# Side-chain swaps in a nanobody against the hydrolase PcbD

The starting design was a 114-residue nanobody modelled against 2-hydroxy-6-oxo-6-phenylhexa-2,4-dienoic acid hydrolase (PcbD) from Archaeoglobaceae.

Target: MKKIQAMRFGFFDSDGLKLRYFECGEGEPLILIHGLGDCIEGWTFQYDDFSKHFRVVALDLRGFGMSDVPESISVEDFARDVKNLIDHLGIERANLLGLSMGGVVCMEFYRQYPEMVKSLVLANTLHKLPDAGRAMFEQRLKLLESSPDMTQIAEFIAEMSIHQDRPELKELVKTIIRKNNKEFYTKVTAELGRINYEDLLPKIEVPTLVITAEFDVTTPPALGREIASLIPKCDIPN

Starting nanobody: QVQLVESGGGLVQAEGSLRLSCLVSGDISTMSVLGWYRQAPGKQREFVARIVADIRIEYADSVRGRFTISKDNSKKTLYLQMGSLQPEDTAVYYCRLFQFVTYWGQGTQVTVSS

Modelled complex:
């Protein structure tokens, strides 16, 4: 019988910042990288199942969760957070799973440290901001820039992301997003509008799984199919 | 400020049909959530149906299969086609637009007689 075992919480140093991590389970390392505005608690419903098969490791990227908030950010900085965590834990190669922004971080991590990647899971993510998504991105950025805090963006994200018959989940999402530092969240949002990993994807040589959600309005399934079409050793489930 | 004007309400007999319209003063062709809510006397306002960013359509369980939400971007109009109406569908029906903030219409009365 297996349960969540070997649970450890801790902090590690990344460029002088104190960042939070959580790990559970045993076996092959699986690194979970959260999306914009999320944290290690966002994986709550996955830890039990994943830890039956993996040594699961999750972090709060800089500026999120209980990790320190820096003044500036780049996607390269997020990738270095993951690198520094992996080094802190003595891991040589790992499976990486990135959700949304976390998928972008996975791509940047592979660009900088390809030898440390065993496989990739890219869930509900993007390799560039598609033309079709430009309007929503601009709307989100305007709302952030004009808002005094995270309240309105939390409402926006919950409305766009959560089905109307799930009011408890809508409130949970709003609570998580509201806790973010607005200035930092805005900087990260702007950074995500400038990324482009189109040239990297054909160079990814590790097994890769792309996961999409049928009703995802921010990263629609067609975008995942584009990512999968560019990566040589890629599966995308129906 | 965006304005929403509902129309099409009225008195109808049970099992009848009715089509509600909501004219929106702003553009509805992109990044918006458009929906219908209703409020019966003495009850809380409840969700009926919505269209999220032209990608996702959602219905309350109580109306699924009987109501159809749609929109016409060129006419800036949201519709609710209501069929197989029952007395329990009696309510004031409100149009909602969400873009940056929520906008509500004034409501239109639907009364279903037995």
């Amino acid at each position: 019988m297996k349960k969540i075992q070997a649970m450890r919480f801790g902090f590690f140093d990344s460029d002088g910042l104190k960042l939070r991590y959580f790990e559970c389970g045993e076996g092959e390392p699986l690194i979970l990288i959260h999306g914009l505005g999320d944290c290690i608690e966002g994986w709550t419903f996955q830890y039990d199942d994943f830890s039956k098969h993996f040594r699961v490791v999750a972090l709060d990227l800089r500026g999120f969760g209980m990790s320190d908030v820096p003044e500036s950010i780049s996607v390269e900085d997020f990738a270095r957070d993951v690198k520094n965590l992996i080094d802190h834990l003595g891991i040589e190669r790992a499976n990486l799973l990135g959700l949304s922004m976390g998928g972008v971080v996975c791509m940047e991590f592979y660009r900088q440290y390809p030898e440390m990647v065993k496989s990739l899971v890219l869930a509900n993510t993007l390799h560039k901001l598609p033309d079709a998504g430009r309007a929503m991105f601009e709307q989100r950025l305007k709302l952030l820039e004009s808002s005094p805090d995270m309240t309105q963006i939390a409402e926006f994200i919950a409305e766009m992301s959560i089905h109307q018959d799930r009011p408890e989940l809508k409130e949970l999402v709003k609570t998580i997003i509201r806790k973010n530092n607005k200035e930092f969240y805005t900087k990260v949002t702007a950074e995500l509008g400038r990324i482009n990993y189109e040239d990297l994807l054909p160079k990814i040589e590790v097994p890769t799984l792309v996961i999409t959600a049928e009703f995802d309005v921010t990263t629609p399934p067609a975008l995942g199919r584009e990512i999968a079409s560019l990566i040589p050793k890629c599966d995308i489930p129906n | 400020q965006v304005q929403l004007v509902e129309s099409g309400g009225g008195l109808v007999q049970a099992e009848g049909s009715l089509r509600l319209s909501c004219l929106v003063s702003g553009d509805i062709s992109t990044m918006s959530v458009l929906g219908w809510y209703r409020q019966a006397p003495g009850k809380q306002r409840e969700f009926v149906a919505r269209i999220v960013a032209d990608i996702r359509i959602e219905y309350a369980d109580s109306v699924r299969g009987r109501f159809t939400i749609s929109k016409d971007n060129s006419k800036k109009t949201l519709y609710l086609q209501m069929g197989s109406l029952q007395p329990e569908d009696t309510a004031v029906y409100y149009c909602r637009l969400f873009q940056f903030v929520t906008y509500w219409g004034q409501g239109t009365q639907v009364t279903v007689s037995s």

All structures were computed, and binding changes reflect a prediction model's assessment of each interface, not measurements. Numbering runs sequentially along each chain and follows no antibody scheme.

In the nanobody's CDR2, Arg50 formed a salt bridge with target Glu159, Arg50, Arg56 and Glu58 hydrogen-bonded to the target backbone, and Val52 and Ile55 lay against target Val217. In CDR3, Arg96 also paired with target Glu159, Phe98 rested on target Phe156, and Phe100 met target Gln139 and Leu143. Met31 of CDR1 touched target Met136, and framework Phe47 touched target Gln164.

## Round 1: S32N

The CDR1 swap S32N was predicted to strengthen binding and became the current lead. Neither serine nor asparagine held a consistent contact with the target, so the gain had no evident explanation.

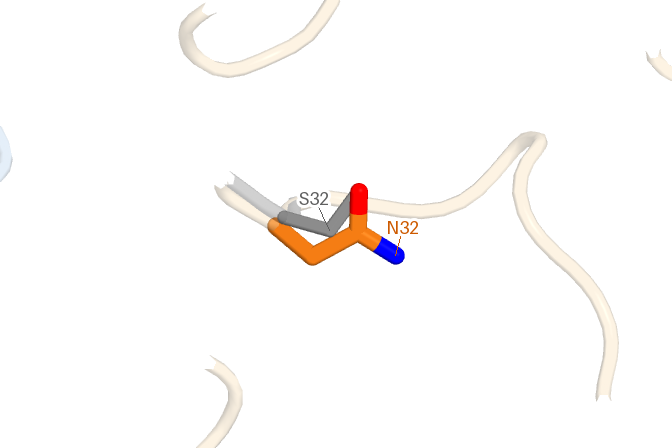
S32N, with the old side chain gray and the new one orange; target residues, otherwise blue, are too distant to appear. Here and below, any dashes link polar atoms that lie close in one sampled model; the description keeps to bonds found in a majority of the models.

## Round 2: M31L, E58L and R96K

Combining M31L, E58L and R96K sharply decreased predicted affinity, and the lead was retained. The variant could not be placed reliably on the target. In the lead, binder Met31 had no stable contact, Glu58 touched target His163 and bonded to the Gln164 backbone, and binder Arg96 paired with target Glu159. Leucine's side chain cannot hydrogen-bond, and lysine offers fewer bonding directions than arginine, but neither effect was isolated.

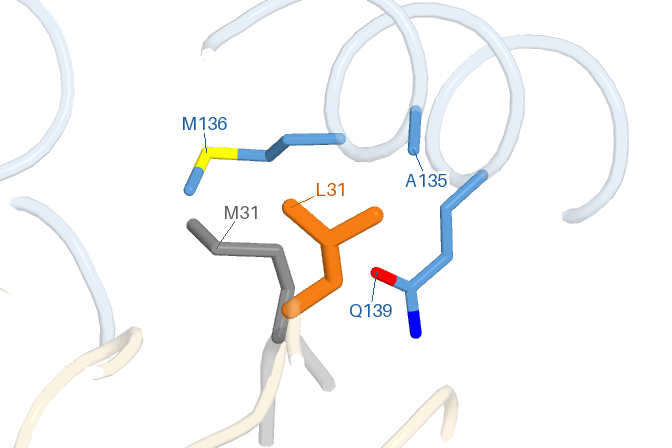
M31L beside target Ala135, Met136 and Gln139.

## Round 3: V52I

With V52I in CDR2, the nanobody was predicted to bind more weakly, so valine stayed. Both residues lay against target Met160. The extra carbon found no new partner and may have crowded an already filled space.

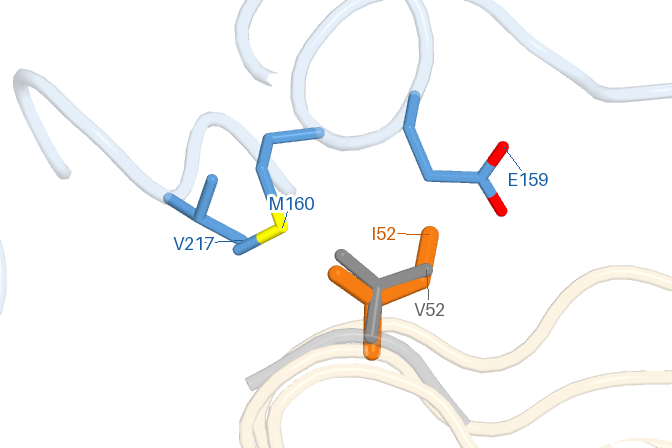
V52I with target Glu159, Met160 and Val217.

## Round 4: F98Y

Predicted affinity increased with F98Y in CDR3, which was carried forward. The ring still rested on target Phe156 and Glu159, and tyrosine added a hydrogen bond to the Phe156 backbone. Its hydroxyl probably supplied a polar anchor at no cost to packing.

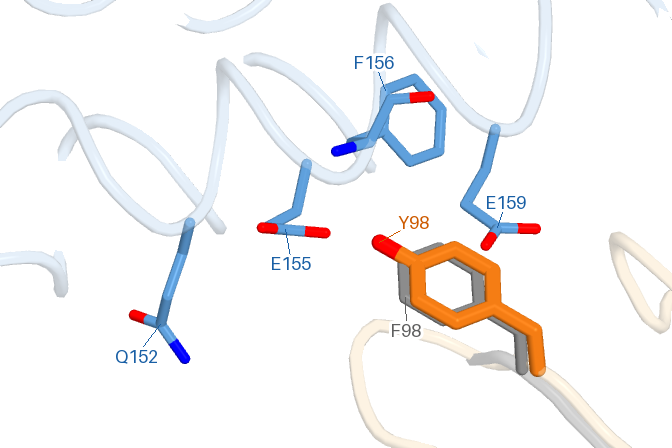
F98Y among target Gln152, Glu155, Phe156 and Glu159.

## Round 5: T30V, M31E and V33A

The CDR1 swaps T30V, M31E and V33A were together predicted to weaken binding greatly, and the set was dropped. No dependable bound arrangement emerged. Beforehand, binder Thr30 had only grazed target Gln139, binder Val33 had grazed target Glu159 and Met160, and binder Met31 had lacked a regular partner. Such sparse contacts did not explain the loss.

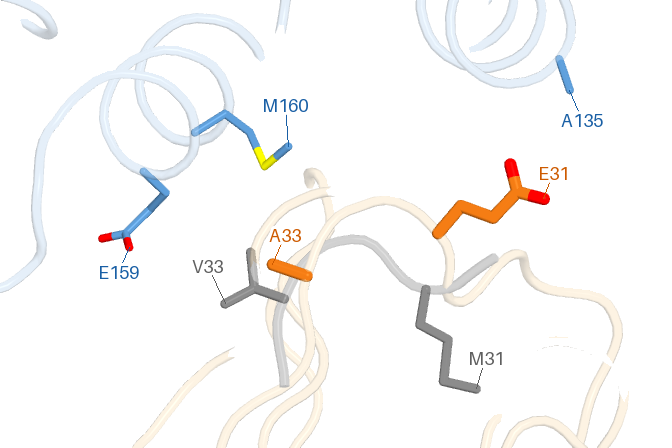
V33A and M31E with target Ala135, Glu159 and Met160.

## Round 6: A53L

The CDR2 variant A53L was predicted to bind far more weakly and was set aside. Alanine sat against target Val217, while leucine reached both Val217 and Met160. The added bulk may have wedged the surfaces apart despite touching more of the target.

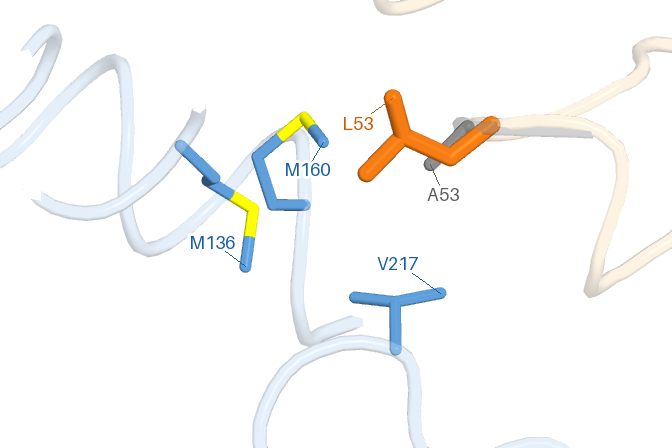
A53L near target Met136, Met160 and Val217.

## Round 7: R56Y

R56Y in CDR2 decreased predicted affinity, leaving the lead unchanged. Arginine had lain along target Phe215 and hydrogen-bonded to the Met160 backbone. Tyrosine kept Phe215 and added target Val217 but lost the bond. Elsewhere, binder Asn32 lost a contact it had acquired with target Met160, while binder Met31 gained target Ala135 and Met136. The new packing apparently could not replace the backbone anchor.

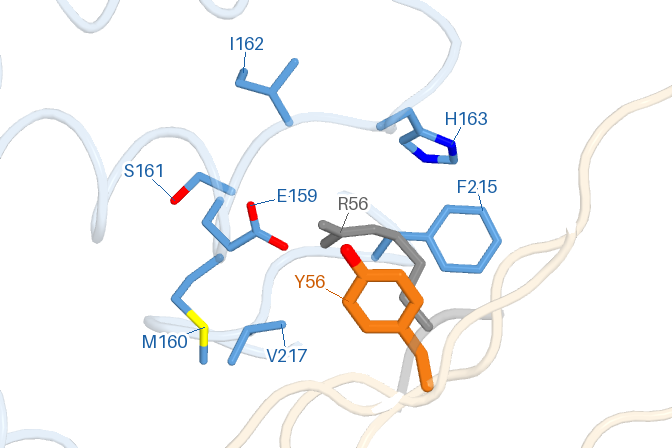
R56Y with nearby target residues, including Met160, Phe215 and Val217.

## Round 8: T30V, M31E and F100G

A variant carrying T30V, M31E and F100G was predicted to bind more tightly and became the current lead. Binder Glu31, replacing an unengaged methionine, formed a salt bridge with target Arg140, made a backbone hydrogen bond to Gln139, and lay against Met136, Phe156 and Met160. Binder Val30 met target Ala135 and binder Ser29 met target Gln139, although binder Asn32 left target Met160.

Glycine at binder position 100 surrendered most of phenylalanine's contact with target Gln139, Leu143 and Phe156. Since T30V and M31E had also appeared in round 5, removing the ring may have let CDR1 settle onto the target. That round included V33A, however, so no single swap could be credited.

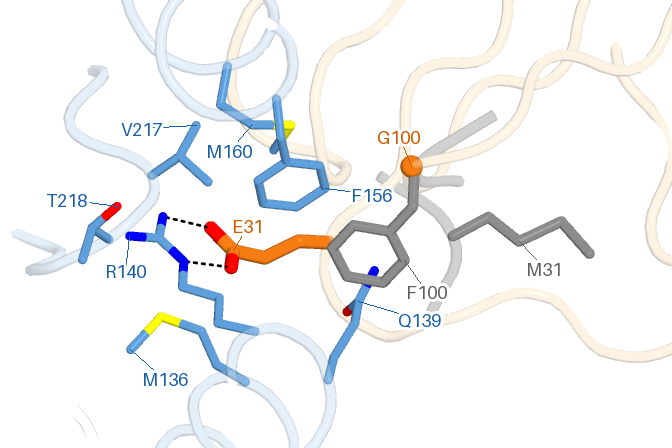
M31E and F100G, with the old binder overlaid on the new pose, near target Met136, Gln139, Arg140, Phe156 and Met160.

## Round 9: G100L

G100L in CDR3 was predicted to weaken binding, and glycine was kept. Leucine pressed against target Leu143, which glycine had only brushed, but binder Ser29 lost target Gln139. This fitted the idea that bulk here hindered the approach of CDR1.

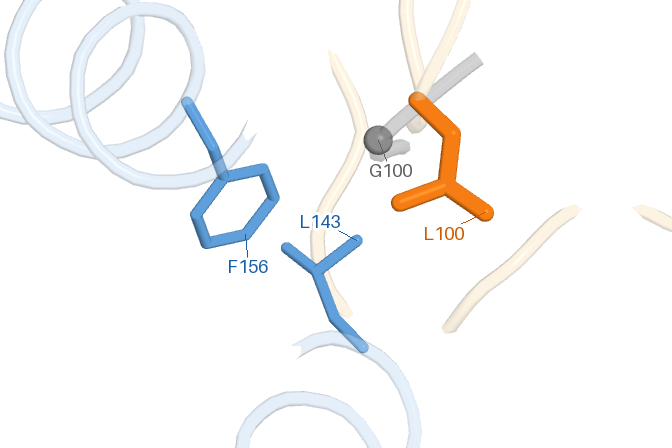
G100L beside target Leu143 and Phe156.

## Round 10: I55A

Predicted affinity was essentially unchanged by I55A in CDR2, and the lead stood. Isoleucine had rested on target Phe215 and Val217, which alanine scarcely reached, and binder Arg50 also lost its packing with target Gln164. A large side chain therefore seemed dispensable here.

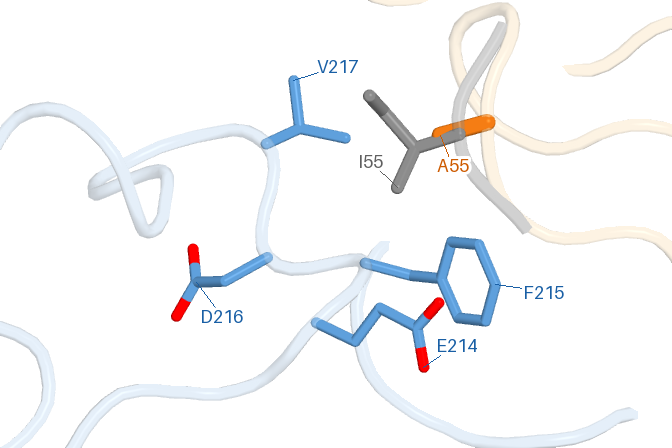
I55A with target Glu214, Phe215, Asp216 and Val217.

## Round 11: E31Y

The CDR1 swap E31Y lowered predicted affinity and was not adopted. Tyrosine retained target Met136 and the backbone bond to Gln139 and reached Val217, but lost Phe156, Met160 and the Arg140 salt bridge. Binder Ser29 and Val30 also lost contacts, suggesting that the charge pair had helped seat the loop.

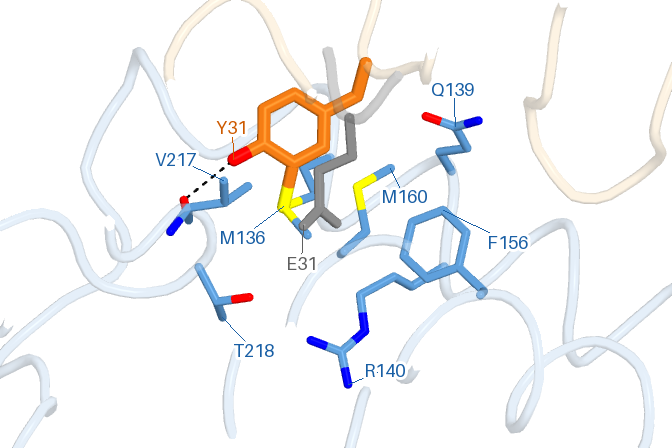
E31Y among target residues including Met136, Gln139, Arg140 and Val217.

## Round 12: V33A and I55V

Together, V33A and I55V were predicted to strengthen binding, and both entered the current lead. Binder Val55 preserved the contacts with target Phe215 and Val217, while binder Ala33 only skimmed target Met160. Framework Tyr37 gained a hydrogen bond to target Gln164, and binder Arg50 no longer sat near the like-charged target Lys170. The smaller side chains may have allowed a better fit, though their contributions were not separated. Given round 5, the effect of the CDR1 swaps seemed to depend on the rest of the design.

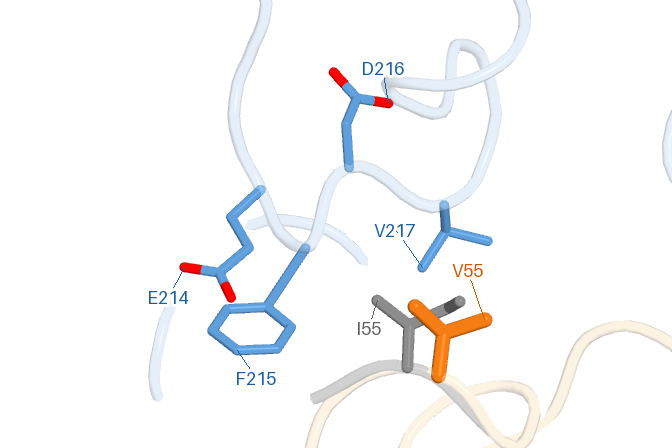
I55V beside target Glu214, Phe215, Asp216 and Val217.

## Round 13: S29N

With S29N in CDR1, the nanobody was predicted to bind about as tightly as before, so serine remained. Asparagine leaned on target Gln139, which serine by then only brushed, but the fuller contact brought no clear benefit.

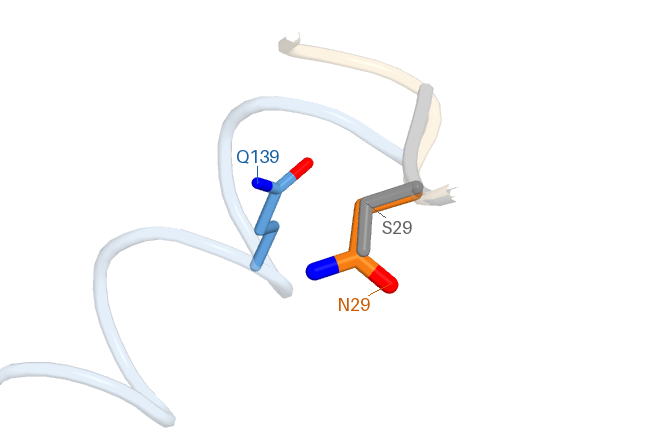
S29N next to target Gln139.

## Round 14: A33K

Predicted affinity decreased steeply with A33K in CDR1, and alanine was retained. Lysine reached target Glu159 and Met160, forming a salt bridge and a backbone hydrogen bond with the glutamate. However, it also approached the positive target Lys170. Binder Tyr37 and Phe47 lost target Gln164, and binder Val30 lost target Met136. Repulsion and crowding probably outweighed the new bonds.

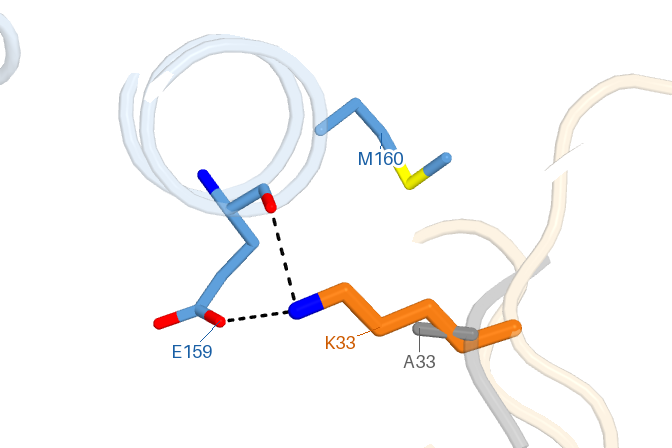
A33K with target Glu159 and Met160.

## Round 15: R50H, Y98T and G100A

The combination of R50H, Y98T and G100A was predicted to bind much more weakly and was discarded. Binder His50 still touched target Glu159 and Gln164 but lacked arginine's salt bridge and its bonds to the Glu159 and Ile162 backbone. Binder Thr98 gave up nearly all of tyrosine's contacts, including the bond to target Phe156. Binder Ala100 gained target Leu143 and a backbone bond to Gln152. The losses at positions 50 and 98 plausibly dominated, although none of these swaps was tested alone.

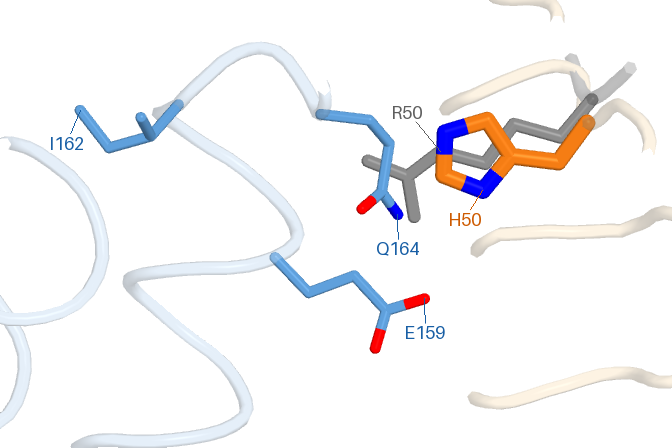
R50H near target Glu159, Ile162 and Gln164.

## Final design: T30V, M31E, S32N, V33A, I55V, F98Y and F100G

The round 12 lead was the best overall. It had a confidently modelled interface and was predicted to bind far more tightly than the starting design.

Final nanobody: QVQLVESGGGLVQAEGSLRLSCLVSGDISVENALGWYRQAPGKQREFVARIVADVRIEYADSVRGRFTISKDNSKKTLYLQMGSLQPEDTAVYYCRLYQGVTYWGQGTQVTVSS

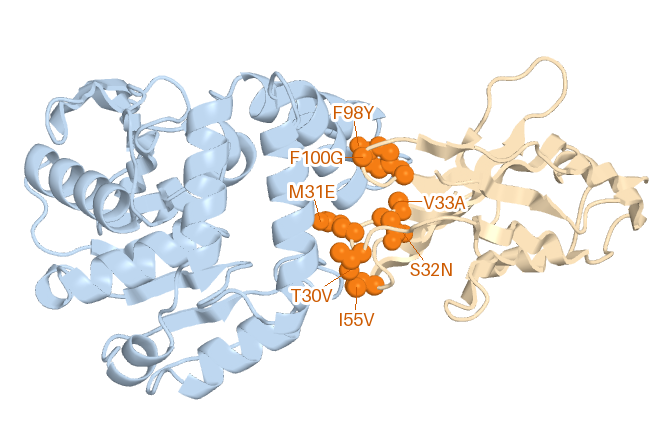
The final complex, with the target pale blue, the binder pale orange and side chains that differ from the start as orange spheres.

The predictions favored charge pairs and backbone hydrogen bonds arranged around the target's nonpolar Met136, Phe156, Met160 and Val217. On the binder, this meant glutamate at 31 facing target Arg140, tyrosine at 98 bonding to target Phe156, and arginine at 56 bonding to target Met160. Binder Arg50 and Arg96 held target Glu159, and binder Glu58 held the Gln164 backbone, although these three were only swapped in combinations.

Between these anchors, the predictions favored compact binder residues: valine at 52, alanine at 33 and 53, glycine at 100, and a modest aliphatic side chain at the tolerant position 55. They disfavored added bulk at 52, 53 or 100, a long positive side chain at 33 near target Lys170, and trading a polar anchor for extra packing.